Student: What are we starting from, and how does it sit?

The target, tRNA wybutosine-synthesizing protein 3 homolog from Bdelloidea: MSKHFDQWKHDALSSDKEDLSRKHSIDDYIVNVINRINGHNDYYTSSSCSGRTLVLSSSSTVTSSTKSDCQWLYVTHEHADLEAVLNCLEQRPKEIDMVSIKFEAFILHVICRTLECAKVLLNIALECGYRNSGLVISNQGKITLAIRSTHVLEVPLVIGGNLAVDQNYITQIVSIANEKMTANKTKIDKFSLCIENKLNIT

The starting minibinder, 84 residues: MVKADGIDPDAAPGDFLSGMSDEELEENFVAVVESDEETGVAYYVFRLPDGSLVVYVEATDEENPGDEFNDEVEEVIREELAAQ

The predicted pose of the binder on its target:
Amino acid sequence: MSKHFDQWKHDALSSDKEDLSRKHSIDDYIVNVINRINGHNDYYTSSSCSGRTLVLSSSSTVTSSTKSDCQWLYVTHEHADLEAVLNCLEQRPKEIDMVSIKFEAFILHVICRTLECAKVLLNIALECGYRNSGLVISNQGKITLAIRSTHVLEVPLVIGGNLAVDQNYITQIVSIANEKMTANKTKIDKFSLCIENKLNIT
Amino acid sequence: MVKADGIDPDAAPGDFLSGMSDEELEENFVAVVESDEETGVAYYVFRLPDGSLVVYVEATDEENPGDEFNDEVEEVIREELAAQ
Repeated sequence: MSKHFDQWKHDALSSDKEDLSRKHSIDDYIVNVINRINGHNDYYTSSSCSGRTLVLSSSSTVTSSTKSDCQWLYVTHEHADLEAVLNCLEQRPKEIDMVSIKFEAFILHVICRTLECAKVLLNIALECGYRNSGLVISNQGKITLAIRSTHVLEVPLVIGGNLAVDQNYITQIVSIANEKMTANKTKIDKFSLCIENKLNIT
Repeated sequence: MVKADGIDPDAAPGDFLSGMSDEELEENFVAVVESDEETGVAYYVFRLPDGSLVVYVEATDEENPGDEFNDEVEEVIREELAAQ
């Protein structure tokens, strides 16, 4: 066993202090998956998100590479509420040039003790349809498995400071995002079952 | 530019490659391993400037897996780790 892995896991799990980071949000839907993986000697999770729908802003007058130009006006890990979306668009700061709605699916980063155990978990993820997955092996030997599907949605709603779409369009886009969130949770359920059935054997 | 110790919690392995020019991709490319198991899964291996390896999985077909991260992919990774 790697001496470095045990220390990394201990440090990661000991940092339970709340500091308002989004990473520390409780994603109730994936808690059992996270706990199963962290309970296995050969893995620990470094980041996760059950999936989200968000409304975010940016300035279009300068090609901004700075994060200060991007604000999250609305975020949910559940079905998006149409009235909340409409309200955040109506109440948006006047200087905002661009607003988009995005759906981002489940993502999970797992630190793996060995290449062999990374292989096991990656194959489980691929079986469940997480086809944008892969590994990063750092120069320190840290093996990070990223588990991700290919599913995204990104639609501009405000262009040049003005709504580019009407309310009926926004209603339909929110409905589509919610269909994607439902499918996302179904895939997580499949992954959770696979983890319970296959990861216990090791 | 890769943040090996500060991996973005929202980034997938392929995202570490997205800002690279064609020349950078060719320079950092190590190998591609395609499965013979009919699943259409390909494993791309890159070595980044900081010495990190990125293994990006791409489905080349829409087939569901039975095709695994196999011994051939593992051997490529192990050889690259030992070489540099």

Tutor: All structures and mutation effects here are computed predictions, not measurements. The binder's fourth strand pairs backbones with the target, L53, V55 and V57 bonding to target I137, L135 and S133. On one side, a binder loop places D15 against target R148 and F16 against target V136. On the other, binder F69 and the second helix meet the target helix carrying L115 and K119. This design is the reference until a better one replaces it.

Student: What do L53P and R78L do?

Tutor: Predicted binding is much weaker, with no reliable placement. Proline lacks an amide hydrogen, so it may disrupt the strand pairing with target I137, though the helix mutation beside target L115 could contribute.

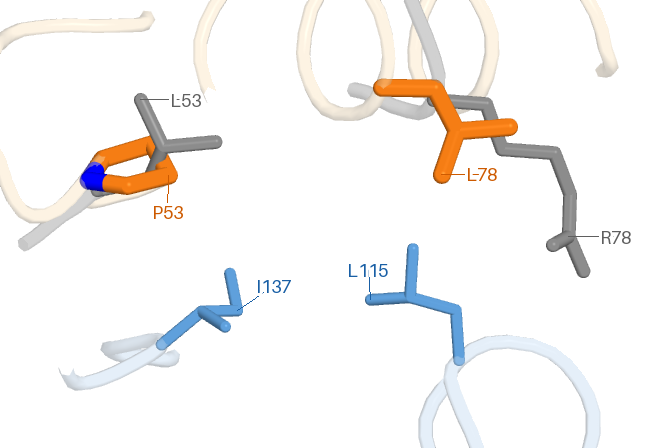
L53P and R78L near target L115 and I137, with old side chains gray, new ones orange and target residues blue. These views use one predicted model apiece and draw its polar contacts as dashes; a bond that most other predictions lack is treated as absent in the text.

Student: And R78L with I77F?

Tutor: The pair is predicted to be harmful. Both helix positions still touch target L115, and the larger F77 also reaches target I137, so the contacts don't explain the loss.

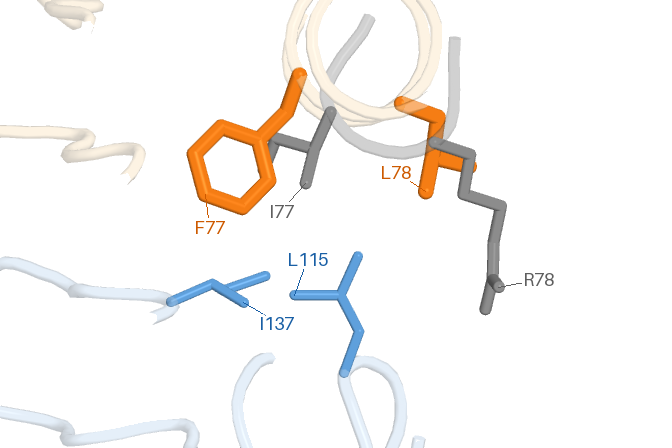
I77F and R78L beside target L115 and I137.

Student: What about P13L and D50E in the loops?

Tutor: They are predicted to be neutral, and the reference stays. L13 keeps target G134 but leaves A146. E50 preserves the hydrogen bond to target N139, plausibly because that bond uses backbone.

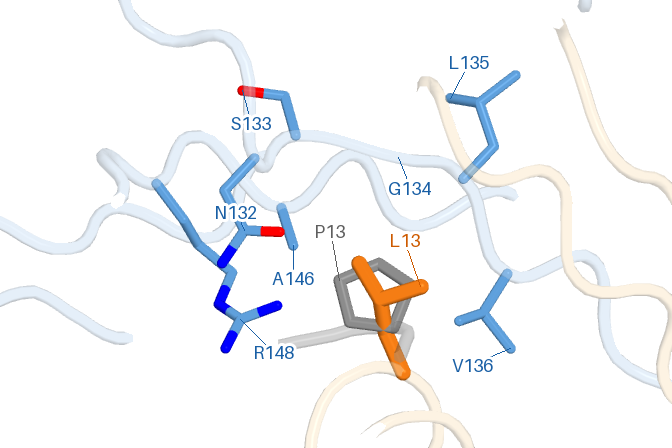
P13L with target G134 and A146.

Student: How do A11F, V57A and P65V fare?

Tutor: Predicted binding is stronger, making this the reference. F11 keeps its backbone bond to target H109 and adds nonpolar packing on V136 and A146. The smaller A57 retains the strand pairing, while V65 moves from target E127 to the hydrophobic L126. Better nonpolar coverage may help, but no single mutation can take credit.

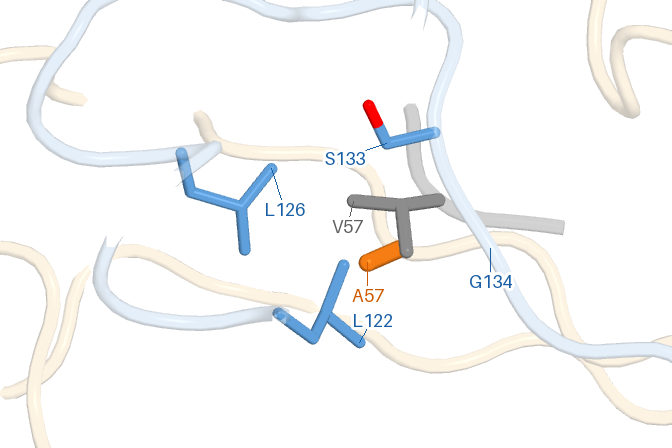
V57A with target L126 and S133.

Student: Building on that, L53K and V54E?

Tutor: They are predicted to destabilize the complex severely, leaving no trustworthy pose. Charges in the pairing strand probably suit the nonpolar target L135, V136 and I137 poorly.

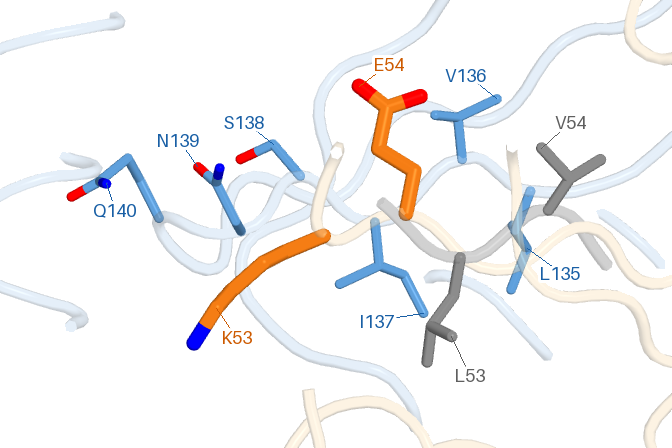
L53K and V54E laid onto the earlier pose, near target L135, V136 and I137.

Student: F11Q with L53W?

Tutor: That is predicted to be strongly deleterious, again without a dependable pose. Glutamine removes the ring lying on target V136 and A146, and tryptophan may crowd the pairing at target I137.

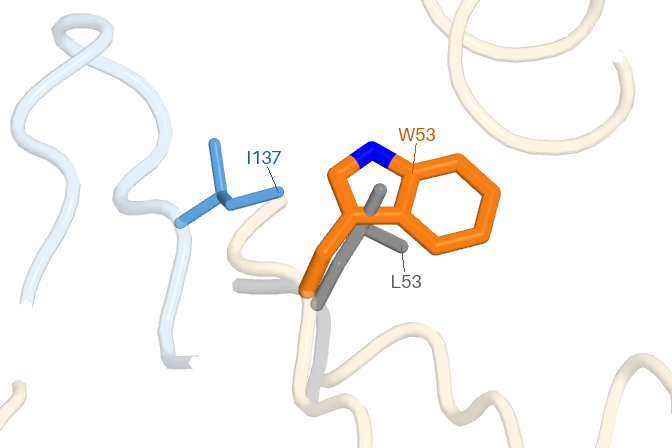
L53W beside target I137.

Student: What happens with D5F, G6A and S52T?

Tutor: Predicted binding is far weaker. T52 still rests on target S138, F5 only grazes the target, and A6 makes no lasting contact. The binder shifts and its I7 leaves target V136 and T144, so the damage may be indirect.

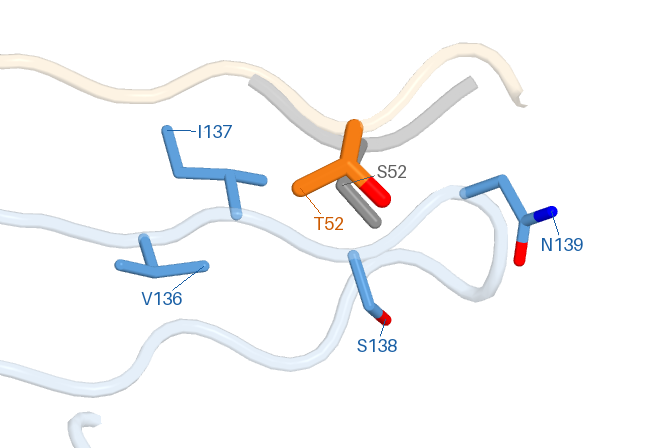
S52T near target V136 and S138.

Student: And D8S, A12Q and S52R?

Tutor: They are predicted to be very harmful. Q12 loses alanine's packing on target N132 and R148, S8 loses a faint touch on target H109, and R52 lies on target V136 instead of S138. In the shifted pose, binder F11 also loses its backbone bond.

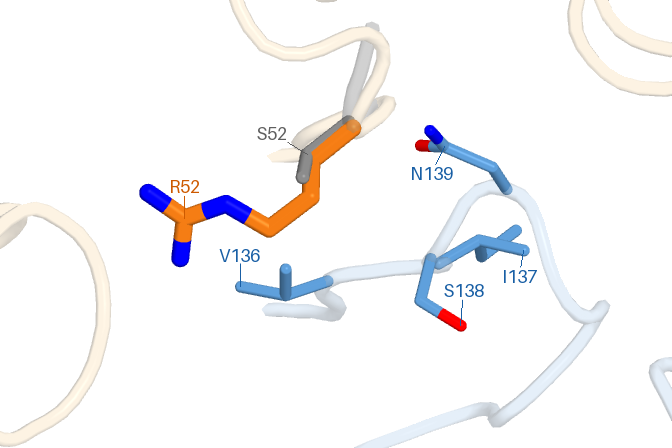
S52R near target V136 and S138.

Student: What if A12Q comes with D50N and V65T?

Tutor: Predicted binding is again much weaker. N50 keeps the bond to target N139, but Q12 retains only target R148. T65 leaves target L126, perhaps because a hydroxyl suits leucine less well than valine's methyl does. Backbone bonds to target R131 and N132 also disappear.

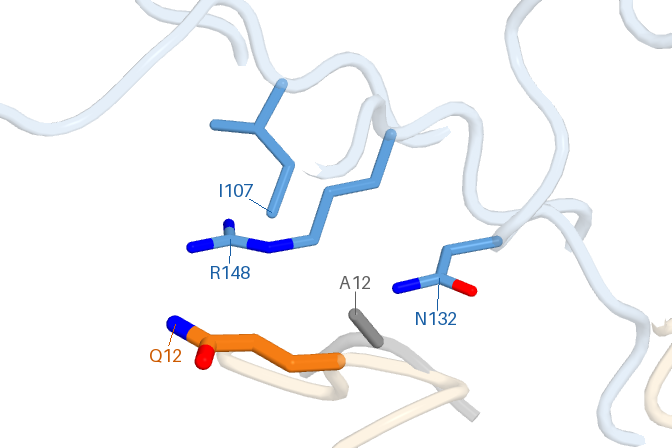
A12Q with target I107, N132 and R148.

Student: How about P9S, D61S and N70D?

Tutor: These are predicted to be deleterious. All replace loop residues at the interface's fringe. S61 gains a backbone bond to target R131, while S9 and D70 sit free and the pose moves. The contacts offer no clear cause.

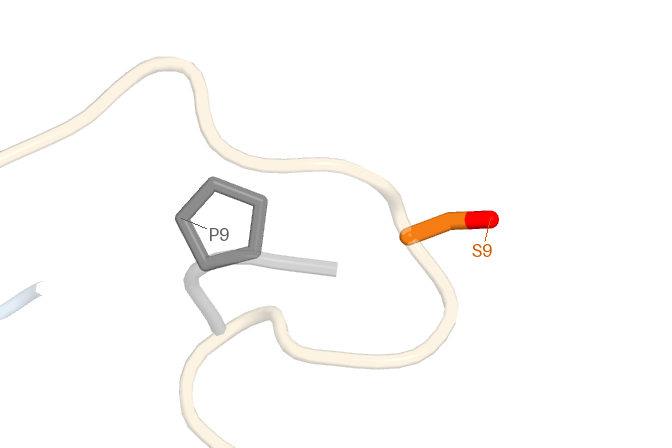
P9S, with the old binder laid onto the new pose.

Student: What do Y56Q and A59V do?

Tutor: They are predicted to stabilize the complex, and this becomes the reference. Where tyrosine only brushes the target, glutamine hydrogen-bonds to the backbone of target N132 and S133, plausibly reinforcing the strand pairing. V59 stays on target R131. The binder resettles, with F11 losing its bond to target H109 and D15 engaging target H109, A146 and R148.

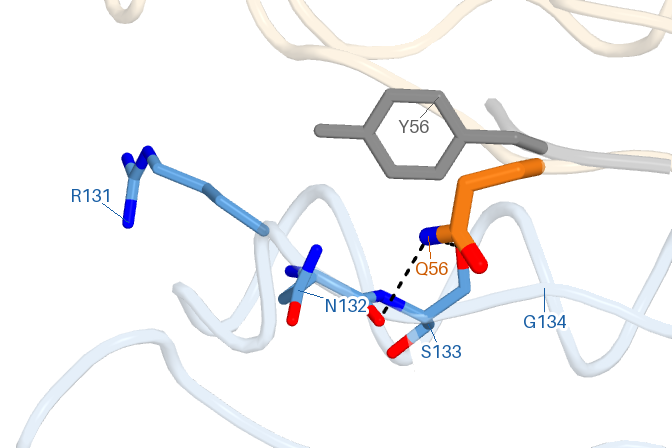
Y56Q beside target N132 and S133.

Student: From there, V55T and D67Y?

Tutor: Predicted binding is weaker. T55 keeps its bond and packing with target L135, but puts a hydroxyl against a nonpolar side chain. Y67 trades a backbone bond to target N123 for packing on L126 and R131. Either could be responsible.

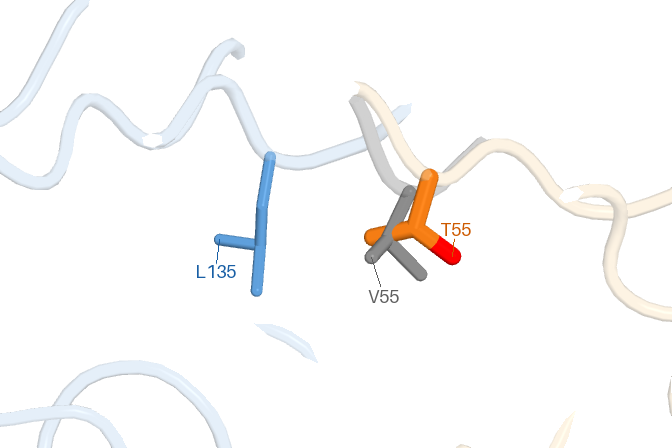
V55T against target L135.

Student: And V55N with L81V?

Tutor: They are predicted to be highly deleterious, and no convincing pose emerges. Asparagine, like threonine, brings polarity to target L135, which may be costly. Shortening L81, which skims target I137, could matter too.

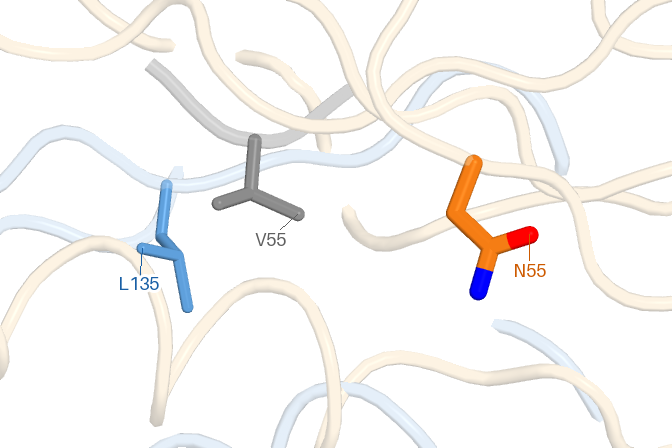
V55N laid onto the earlier pose, beside target L135.

Student: What about F16Y, V65F and D67Q?

Tutor: Predicted binding is far weaker. F65 and Q67 keep their predecessors' contacts. However, the reference's F16 nestles among target G134, L135, V136, T144, L145 and A146, whereas Y16 holds only V136. That largely nonpolar patch may not accommodate the hydroxyl.

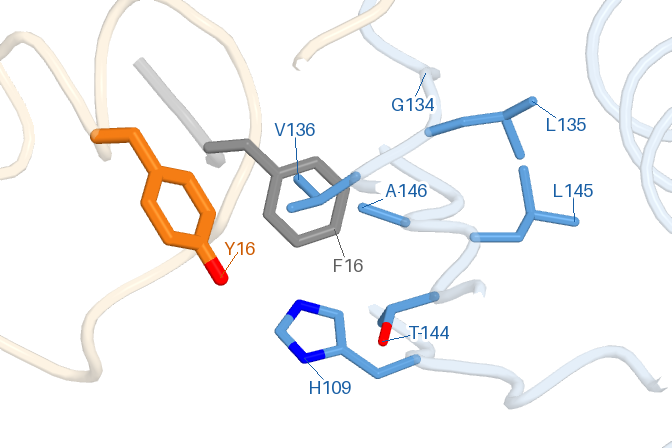
F16Y with target G134, V136, T144 and A146.

Student: And F16Y paired with I77F?

Tutor: This is predicted to destabilize the complex greatly. F77 stays on target L115, but Y16 has no lasting contact, and neighboring D15 loses its bond to target H109. Tyrosine is the common suspect, though neither design isolates it.

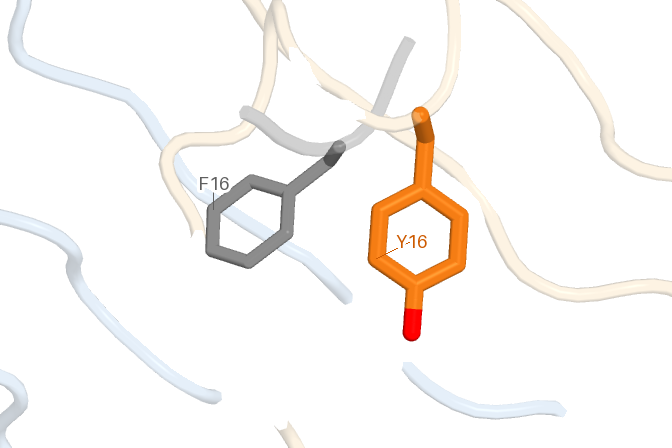
F16Y, with the old binder laid onto the new pose.

Student: What comes of S52E and T60V?

Tutor: They are predicted to be harmless, but aren't carried forward. The longer E52 lies against target V136 and S138, while position 60 stays out of contact. Extra contact need not bring a gain.

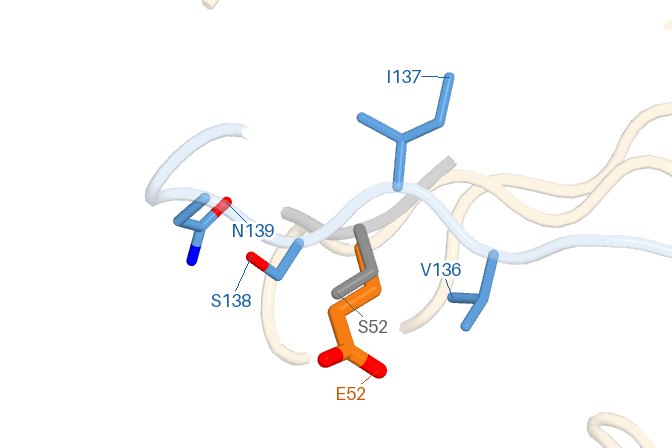
S52E near target V136 and S138.

Student: How do E62P and F69W fare?

Tutor: They are predicted to be beneficial, giving a new reference. Tryptophan keeps phenylalanine's packing on target K119, L122 and L135 and extends to L115. P62 gives up a salt bridge to target R131 but still rests against it. The larger ring may fill its site better, and proline may stiffen the loop; their effects can't be separated.

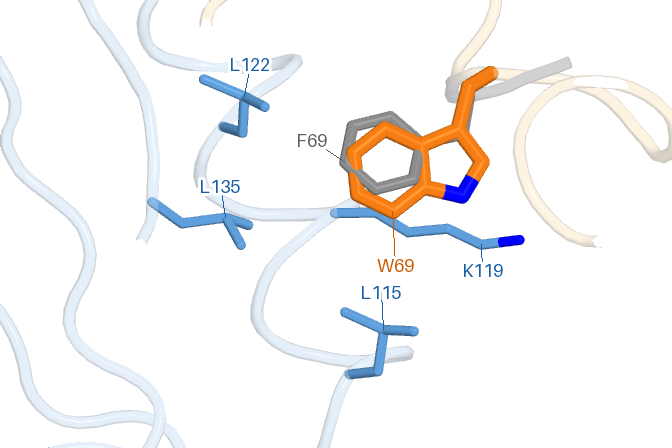
F69W among target L115, K119, L122 and L135.

Student: And P13T, D50S and A57S?

Tutor: Predicted binding is weaker. T13 remains peripheral, S50 keeps the bond to target N139, and S57 adds one to the backbone of target S133. But the pose shifts, and binder A12 and D15 lose their bonds to target N132 and H109, which may outweigh that addition.

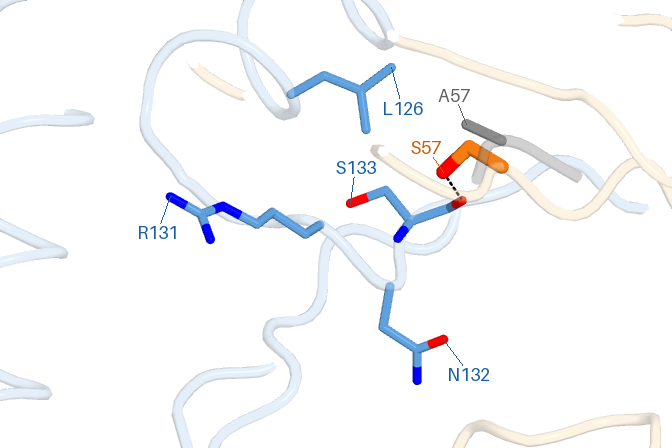
A57S with target L126 and S133.

Student: Which design comes out best overall?

Tutor: The one carrying A11F, Y56Q, V57A, A59V, E62P, P65V and F69W. Its interface is confidently modelled, and predicted binding is much stronger than at the start.

Its sequence: MVKADGIDPDFAPGDFLSGMSDEELEENFVAVVESDEETGVAYYVFRLPDGSLVVQAEVTDPENVGDEWNDEVEEVIREELAAQ

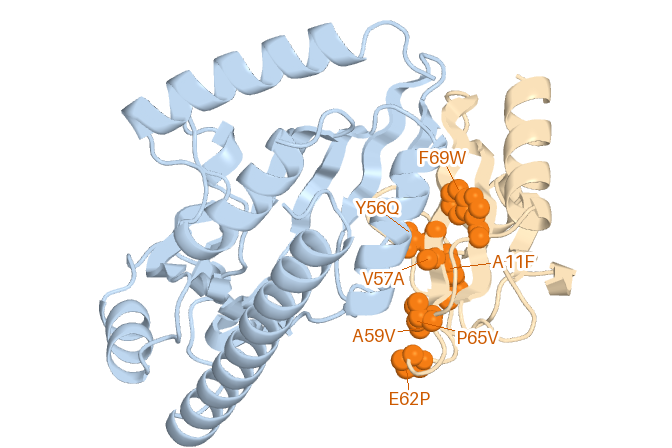
The whole final complex, target pale blue and binder pale orange, with side chains that differ from the start as orange spheres.

Student: So what does this target want from a binder?

Tutor: The predictions favor a strand whose positions 53, 55 and 57 pair with target I137, L135 and S133, with modest nonpolar side chains at 53, 54, 55 and 57, and glutamine at 56 reaching the target backbone. Aromatic rings flank it: binder F16 on the patch around target V136 and A146, and binder W69 between target L115, L122 and L135. They also favor aspartate at 15 for target H109 and R148, valine at 65 for target L126, and glutamate at 74 for target K119.

They disfavor designs with proline, charge or great bulk at 53, polar residues at 54 or 55, or tyrosine at 16. Because these mutations all arrive with others, each preference remains an inference.